A binder at this site faces a mixed chemical problem. Exposed hydrophobic side chains on the target's strands lie among arginines and acidic residues, with loops and a helix at the edges, so covering the greasy surface also means accommodating the charges beside it. The target is a HigB family toxin of a type II toxin-antitoxin system from Pseudomonadota, and the binder is a nanobody.

Target sequence: MKLIGRDKLKHGPQDVDRWLCAWCSEVAHAHWRRPEDVIEQFPNVRTRLGGDFLFPIGTSGYWLLLQVAFAQGIALILEMNNIDNHYGR

Starting nanobody: QLQLVESGGGLVQAGGSMRLSCAASGSVSTLEDGWHRQAPGKQRELVAAILGDLTTYDDSVKGRFTISRDNTKNTVYLQMNSLKVEDTAVYYCARLVIRRGRFEDYWGQGTQVTVSS

All structures and changes in binding described here come from computation, not experiment. Residues are numbered sequentially along each chain, without an antibody numbering scheme. Every mutation is in the binder, and each trial is built on and compared with the reference, the best design so far.

Trial 1 changes serine 29 to proline in CDR1 and isoleucine 98 to leucine in CDR3, and scores above the starting design. Ser29 rests against the target's Ile83 and hydrogen-bonds to its Asp84, whereas proline only grazes Ile83. Leu98 keeps isoleucine's contact with target Trp63 and also reaches Gly61. Branching farther from the backbone may suit that surface, but neither mutation is tested alone. Both carry forward.

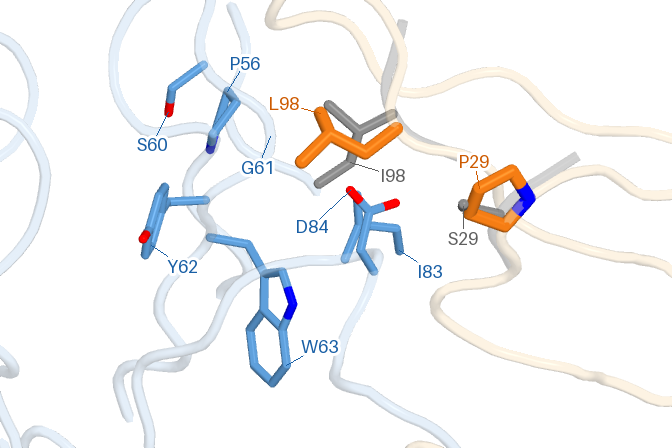
Isoleucine 98 to leucine and serine 29 to proline, with old side chains gray, new ones orange, and target residues, including Trp63 and Ile83, blue. Throughout, dashed lines are the polar contacts of just the one model drawn; only those that persist from model to model count as bonds in the text.

Trial 2, glycine 101 to proline with aspartate 105 to glycine in CDR3, brings a large predicted loss. In the reference, Gly101 skims the target around Gly58 and Thr59, and Asp105 forms a salt bridge with target Arg46. The variant cannot be placed reliably on the target. Either the missing charge or proline's restricted backbone could be responsible.

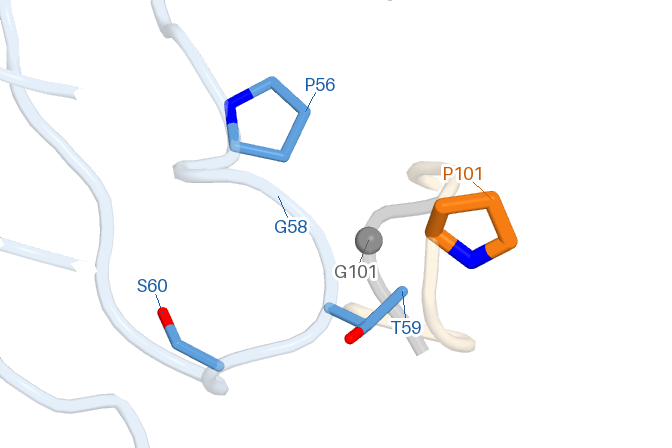
Glycine 101 to proline, near target Pro56, Gly58 and Thr59.

In trial 3, threonine 56 to asparagine in CDR2 scores level with the reference. A hydrogen bond to target Arg48 gives way to one with the backbone of Leu49, a target residue that both side chains lie against. This looks like an even exchange, and threonine stays.

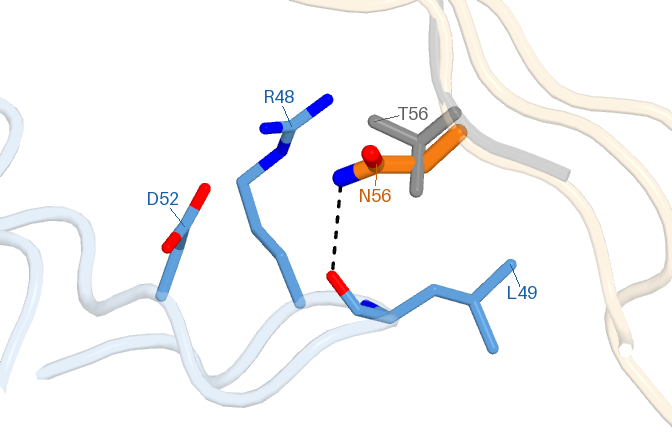
Threonine 56 to asparagine, beside target Arg48 and Leu49.

Trial 4 changes phenylalanine 103 to glutamine in CDR3 and scores far below the reference. The phenyl ring lies against the target's Arg46, Leu54, Phe55 and Pro56, and with glutamine no dependable binding arrangement emerges. A flexible, polar amide is probably a poor substitute for a broad ring on this largely nonpolar patch.

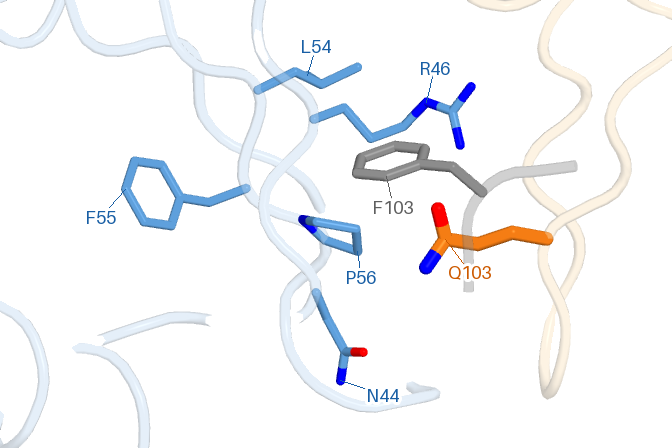
Phenylalanine 103 to glutamine, with target Arg46, Leu54, Phe55 and Pro56.

Arginine 100 to histidine in CDR3, trial 5, leaves predicted binding essentially unchanged. Both residues merely brush target Thr59, which suggests that arginine's length and charge contribute little here. The reference stands.

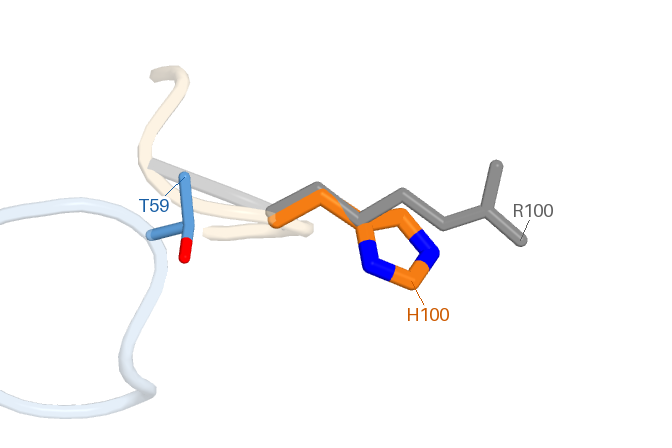
Arginine 100 to histidine, next to target Thr59.

Trial 6 pairs tyrosine 57 to tryptophan in CDR2 with phenylalanine 103 to tryptophan, for a large predicted loss. Position 57 remains in marginal contact with target Leu49. Trp103 keeps the phenyl ring's partners and adds a hydrogen bond to the backbone of target Asn44, while binder Leu98 loses target Trp63. That lost contact may matter, but the trial cannot assign it to either mutation.

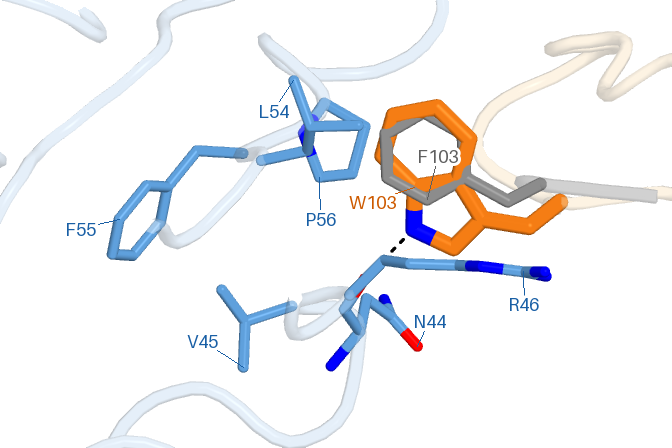
Phenylalanine 103 to tryptophan, among target Asn44, Arg46 and Phe55.

Trial 7 combines leucine 31 to tyrosine in CDR1, leucine 54 to tyrosine in CDR2 and phenylalanine 103 to histidine, and scores far below the reference. Leu31 nestles against the target's Leu54, Trp63, Ile83 and His86; tyrosine gains Pro56 but loses Leu54 and His86, including a backbone hydrogen bond to the latter. His103 retains only target Pro56 of its old partners, adding a hydrogen bond to the Gly58 backbone. Binder Thr56 also loses its bond to target Arg48, and binder Leu98 leaves target Gly61. Together these losses seem to outweigh the closer fit of binder Tyr54 against target Leu65 and Leu78.

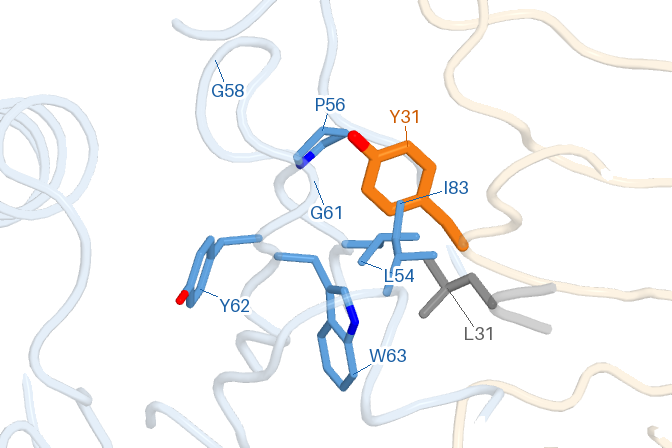
Leucine 31 to tyrosine, with target Leu54, Pro56, Trp63 and Ile83.

Glycine 101 to leucine and aspartate 105 to tryptophan give a large predicted loss in trial 8. No trustworthy complex is modelled, so there are no new contacts to read. Tryptophan cannot replace the salt bridge to target Arg46, and leucine may crowd a close approach that glycine allows, but the two effects cannot be separated.

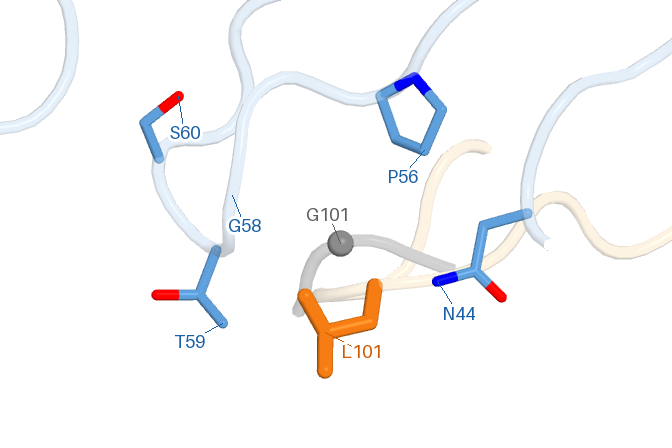
Glycine 101 to leucine, near target Asn44, Pro56 and Thr59.

With leucine 31 to phenylalanine alone, trial 9 scores far below the reference. The ring still meets target Leu54, Trp63 and Ile83, and the backbone hydrogen bond to His86 survives, but packing against His86 does not. Binder Phe103 also loses target Phe55. An aromatic ring is probably too bulky at position 31, disturbing the fit elsewhere.

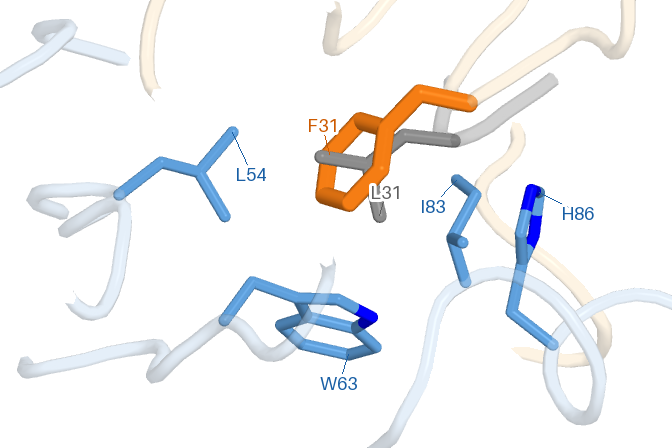
Leucine 31 to phenylalanine, among target Leu54, Trp63, Ile83 and His86.

Trial 10 changes arginine 100 to valine and phenylalanine 103 to tryptophan, and the result is a predicted loss. Val100 settles more closely against target Thr59. Trp103 keeps the old ring contacts and hydrogen-bonds to the target backbone at Asn44 and Leu54, and binder Leu98 gains target Ile83. These added contacts do not explain the decline.

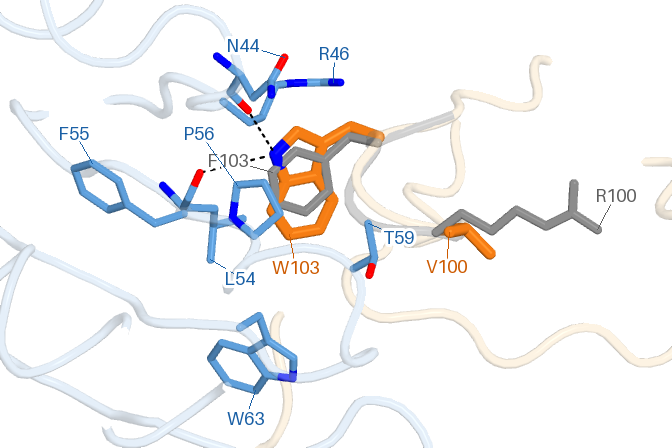
Phenylalanine 103 to tryptophan and arginine 100 to valine, with target Asn44, Leu54 and Thr59.

In trial 11, proline 29 to serine, leucine 98 to isoleucine and phenylalanine 103 to leucine together score far below the reference. The binder finds no convincing placement. The first two mutations undo trial 1, and the third removes the flat ring from the patch around target Phe55. Leucine may cover that patch less well, though its share of the loss is unknown.

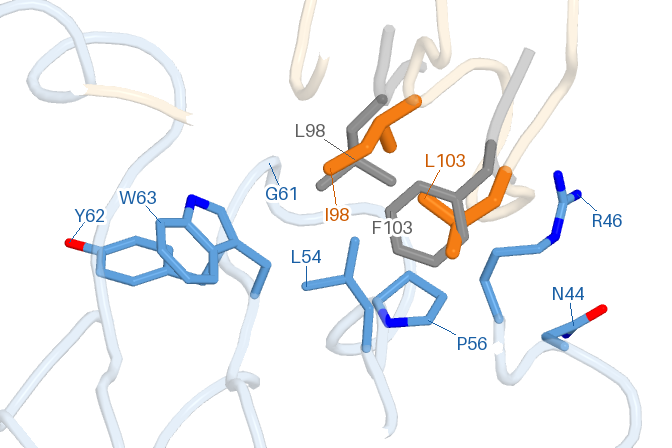
Phenylalanine 103 to leucine and leucine 98 to isoleucine, near target Arg46, Pro56 and Trp63.

Trial 12, leucine 51 to glutamine in CDR2 with glycine 101 to tyrosine, produces a large predicted loss. Leu51 normally sits against target Leu54, Trp63 and His86, but the variant's position on the target is uncertain. A polar group on that hydrophobic surface and a large ring in place of glycine are both plausible causes.

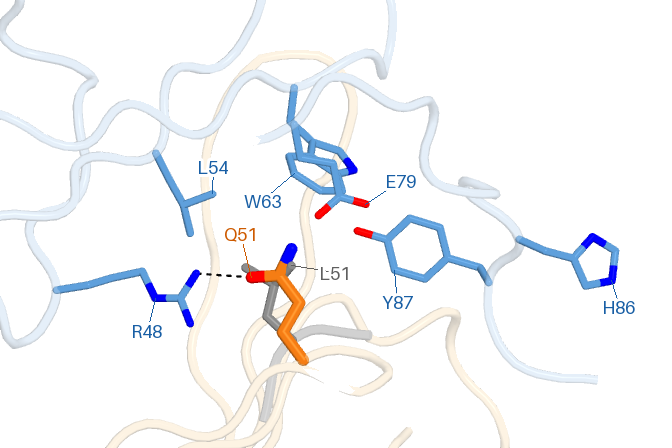
Leucine 51 to glutamine, beside target Leu54, Trp63 and His86.

Trial 13 changes leucine 51 to tyrosine, threonine 56 to glutamate and, in CDR3, leucine 96 to tryptophan, and scores far below the reference. Glu56 makes a salt bridge with target Arg48, and Trp96 extends from target Arg46 to Leu54 and Pro56. However, Tyr51 trades target Trp63 and His86 for Arg48, and the binder shifts, making other contacts around target His86 and Tyr87. Its Leu98 leaves target Gly61 and Trp63, and its Phe103 leaves target Arg46. The larger side chains appear to gain local contacts at the expense of the central fit.

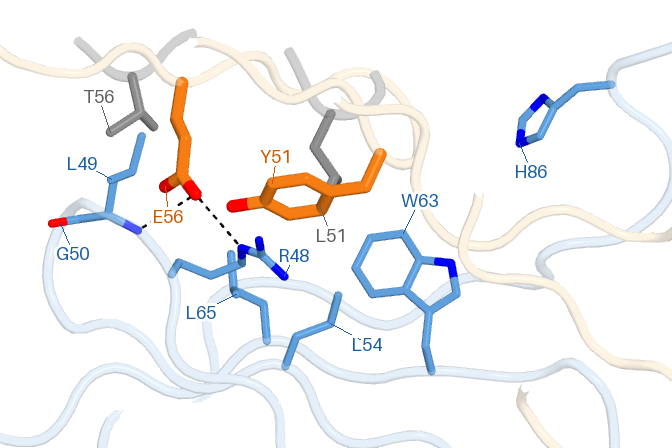
Leucine 51 to tyrosine and threonine 56 to glutamate, with target Arg48, Leu49 and Trp63.

Phenylalanine 103 to threonine causes a large predicted loss in trial 14. The short side chain reaches target Pro56 but no longer Arg46, Leu54 or Phe55. Binder Leu98 loses target Trp63, and a new contact between framework Asn71 and target Tyr87 does not appear to compensate. As with glutamine, the likely problem is the missing ring surface.

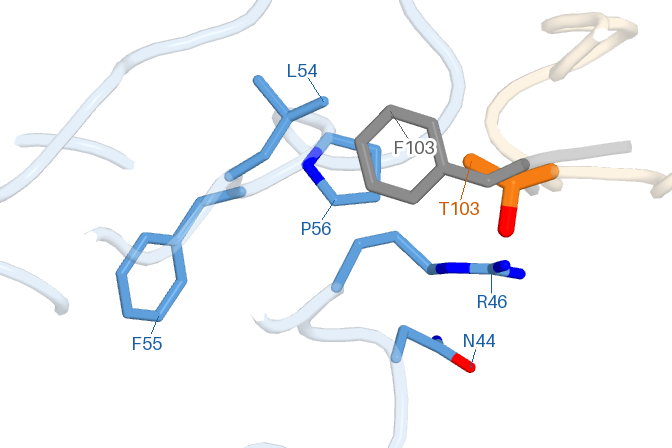
Phenylalanine 103 to threonine, with target Arg46, Leu54, Phe55 and Pro56.

Trial 15 joins aspartate 33 to glutamate in CDR1 with glycine 101 to leucine, and scores far below the reference. Neither acid at position 33 holds a lasting target contact, while Leu101 now leans on target Thr59. The contacts offer no explanation, although CDR3 may need the backbone freedom of glycine.

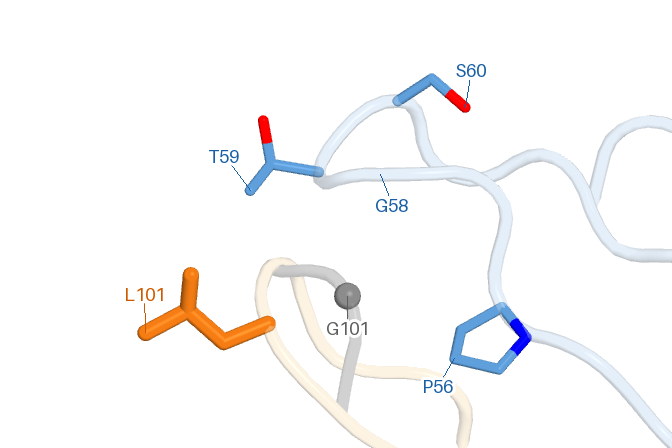
Glycine 101 to leucine, beside target Gly58, Thr59 and Ser60.

In trial 16, leucine 31 to isoleucine and, in CDR2, glycine 52 to arginine make no appreciable predicted difference. Ile31 keeps target Trp63, Ile83 and the backbone bond to His86, but no longer packs against Leu54 or His86. Arg52 gives up glycine's backbone bond to target His86, lies along Trp63 and His86, and forms a salt bridge with Glu79. Gains and losses may cancel, and neither mutation is kept.

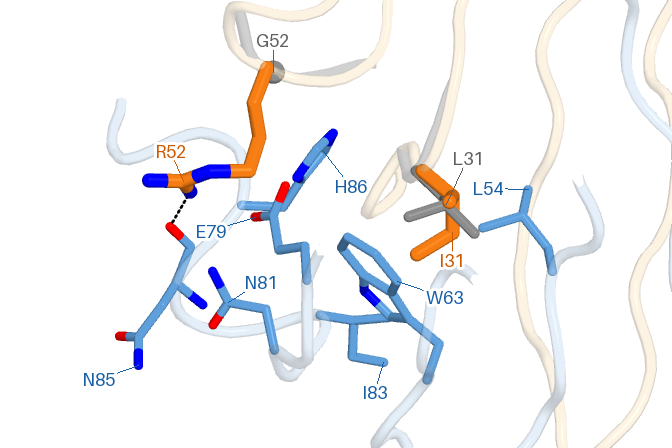
Leucine 31 to isoleucine and glycine 52 to arginine, near target Trp63, Glu79 and His86.

Trial 17 tests phenylalanine 103 to tryptophan alone and scores about even with the reference, which stays. The indole covers the same target residues and adds a hydrogen bond to the backbone of target Asn44. Either large aromatic therefore seems acceptable, and the losses in trials 6 and 10 probably arise from the accompanying mutations or from the combinations.

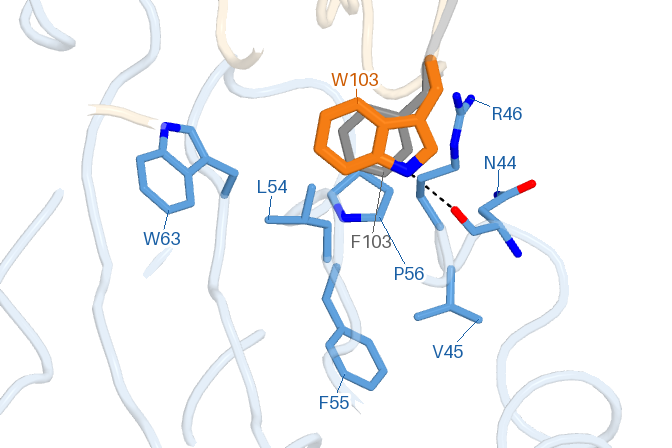
Phenylalanine 103 to tryptophan, with target Asn44, Arg46, Leu54 and Pro56.

Trial 18 combines leucine 31 to valine, aspartate 33 to glutamate and arginine 100 to serine, for a predicted gain. The smaller Val31 keeps target Leu54 and Trp63 but releases Ile83 and His86. Glu33 now touches target Tyr87, though it approaches the like-charged Asp84, and Ser100 only grazes target Thr59, as arginine does. Elsewhere, binder Thr30 and Asp53 gain backbone hydrogen bonds with target Asp84 and Glu79 respectively, binder Leu51 reaches target Leu65, and binder Leu96 leaves target Arg46. Less bulk may let the loops settle differently, but no single mutation can take the credit. All three enter the reference.

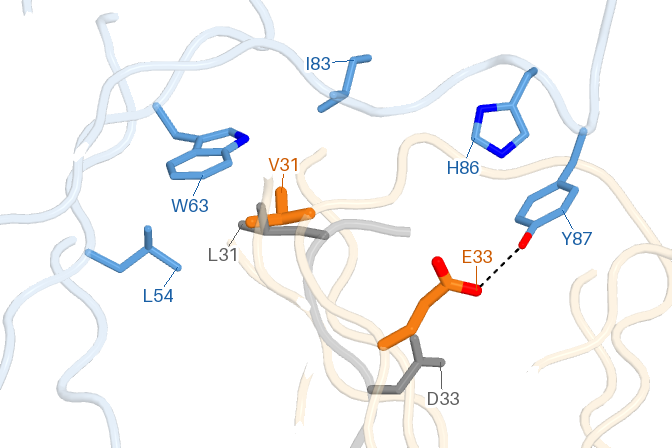
Leucine 31 to valine and aspartate 33 to glutamate, with target Leu54, Trp63 and Tyr87.

In trial 19, leucine 54 to arginine in the binder's CDR2 scores above that new reference and is kept. Leucine scarcely reaches target Leu65 and Glu79. Arginine lies along target Leu78, hydrogen-bonds to its backbone and forms a salt bridge with Glu79, so a long chain with a positive tip seems well matched to this edge. The binder also shifts: its Glu33 escapes target Asp84, and its Glu32 and Asp58 settle against target Arg48 and Leu49. In exchange, its Thr30 and Leu51 lose their recently gained contacts, and its Arg69 approaches the like-charged target Arg89.

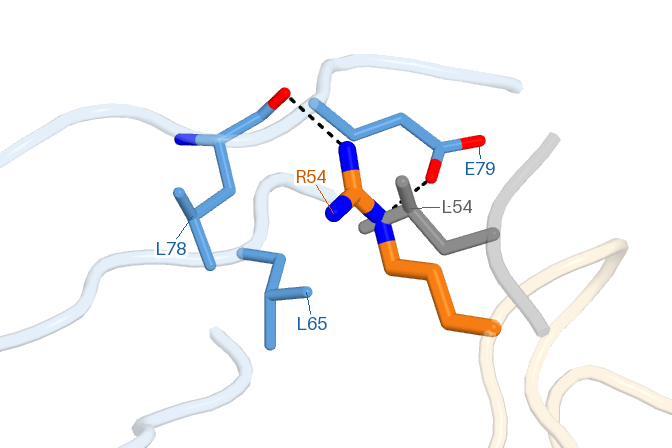
Leucine 54 to arginine, beside target Leu65, Leu78 and Glu79.

This variant is the best overall, scoring far above the start with a confidently predicted interface. It carries Pro29, Val31, Glu33, Arg54, Leu98 and Ser100.

Final nanobody: QLQLVESGGGLVQAGGSMRLSCAASGSVPTVEEGWHRQAPGKQRELVAAILGDRTTYDDSVKGRFTISRDNTKNTVYLQMNSLKVEDTAVYYCARLVLRSGRFEDYWGQGTQVTVSS

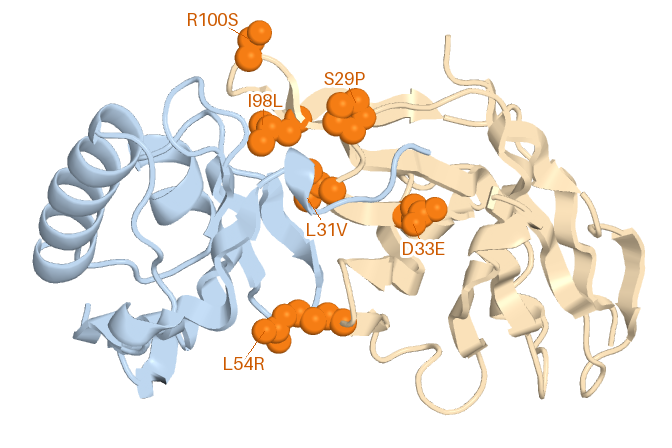
The whole final complex, with the target pale blue, the binder pale orange and side chains that differ from the start as orange spheres.

The predictions favor a closely fitted hydrophobic center. Binder position 103 needs a large aromatic, phenylalanine or tryptophan, over the target's Arg46, Leu54, Phe55 and Pro56. Around target Trp63, they favor modest aliphatic side chains at binder positions 31, 51 and 98, which are valine, leucine and leucine in the best design. Complementary charges ring this center: binder Arg54 meets target Glu79, binder Glu32 meets target Arg48, and binder Asp105 meets target Arg46. Only the first of these pairs is supported by an isolated mutation.

The predictions disfavor small or polar residues at binder position 103 and aromatic bulk at position 31. Keeping the binder's Gly101 and Asp105 is prudent, since every replacement scores far below the reference, though always alongside another mutation. Additional contacts are no guarantee of a predicted gain, especially when they come at the cost of the packing around target Trp63.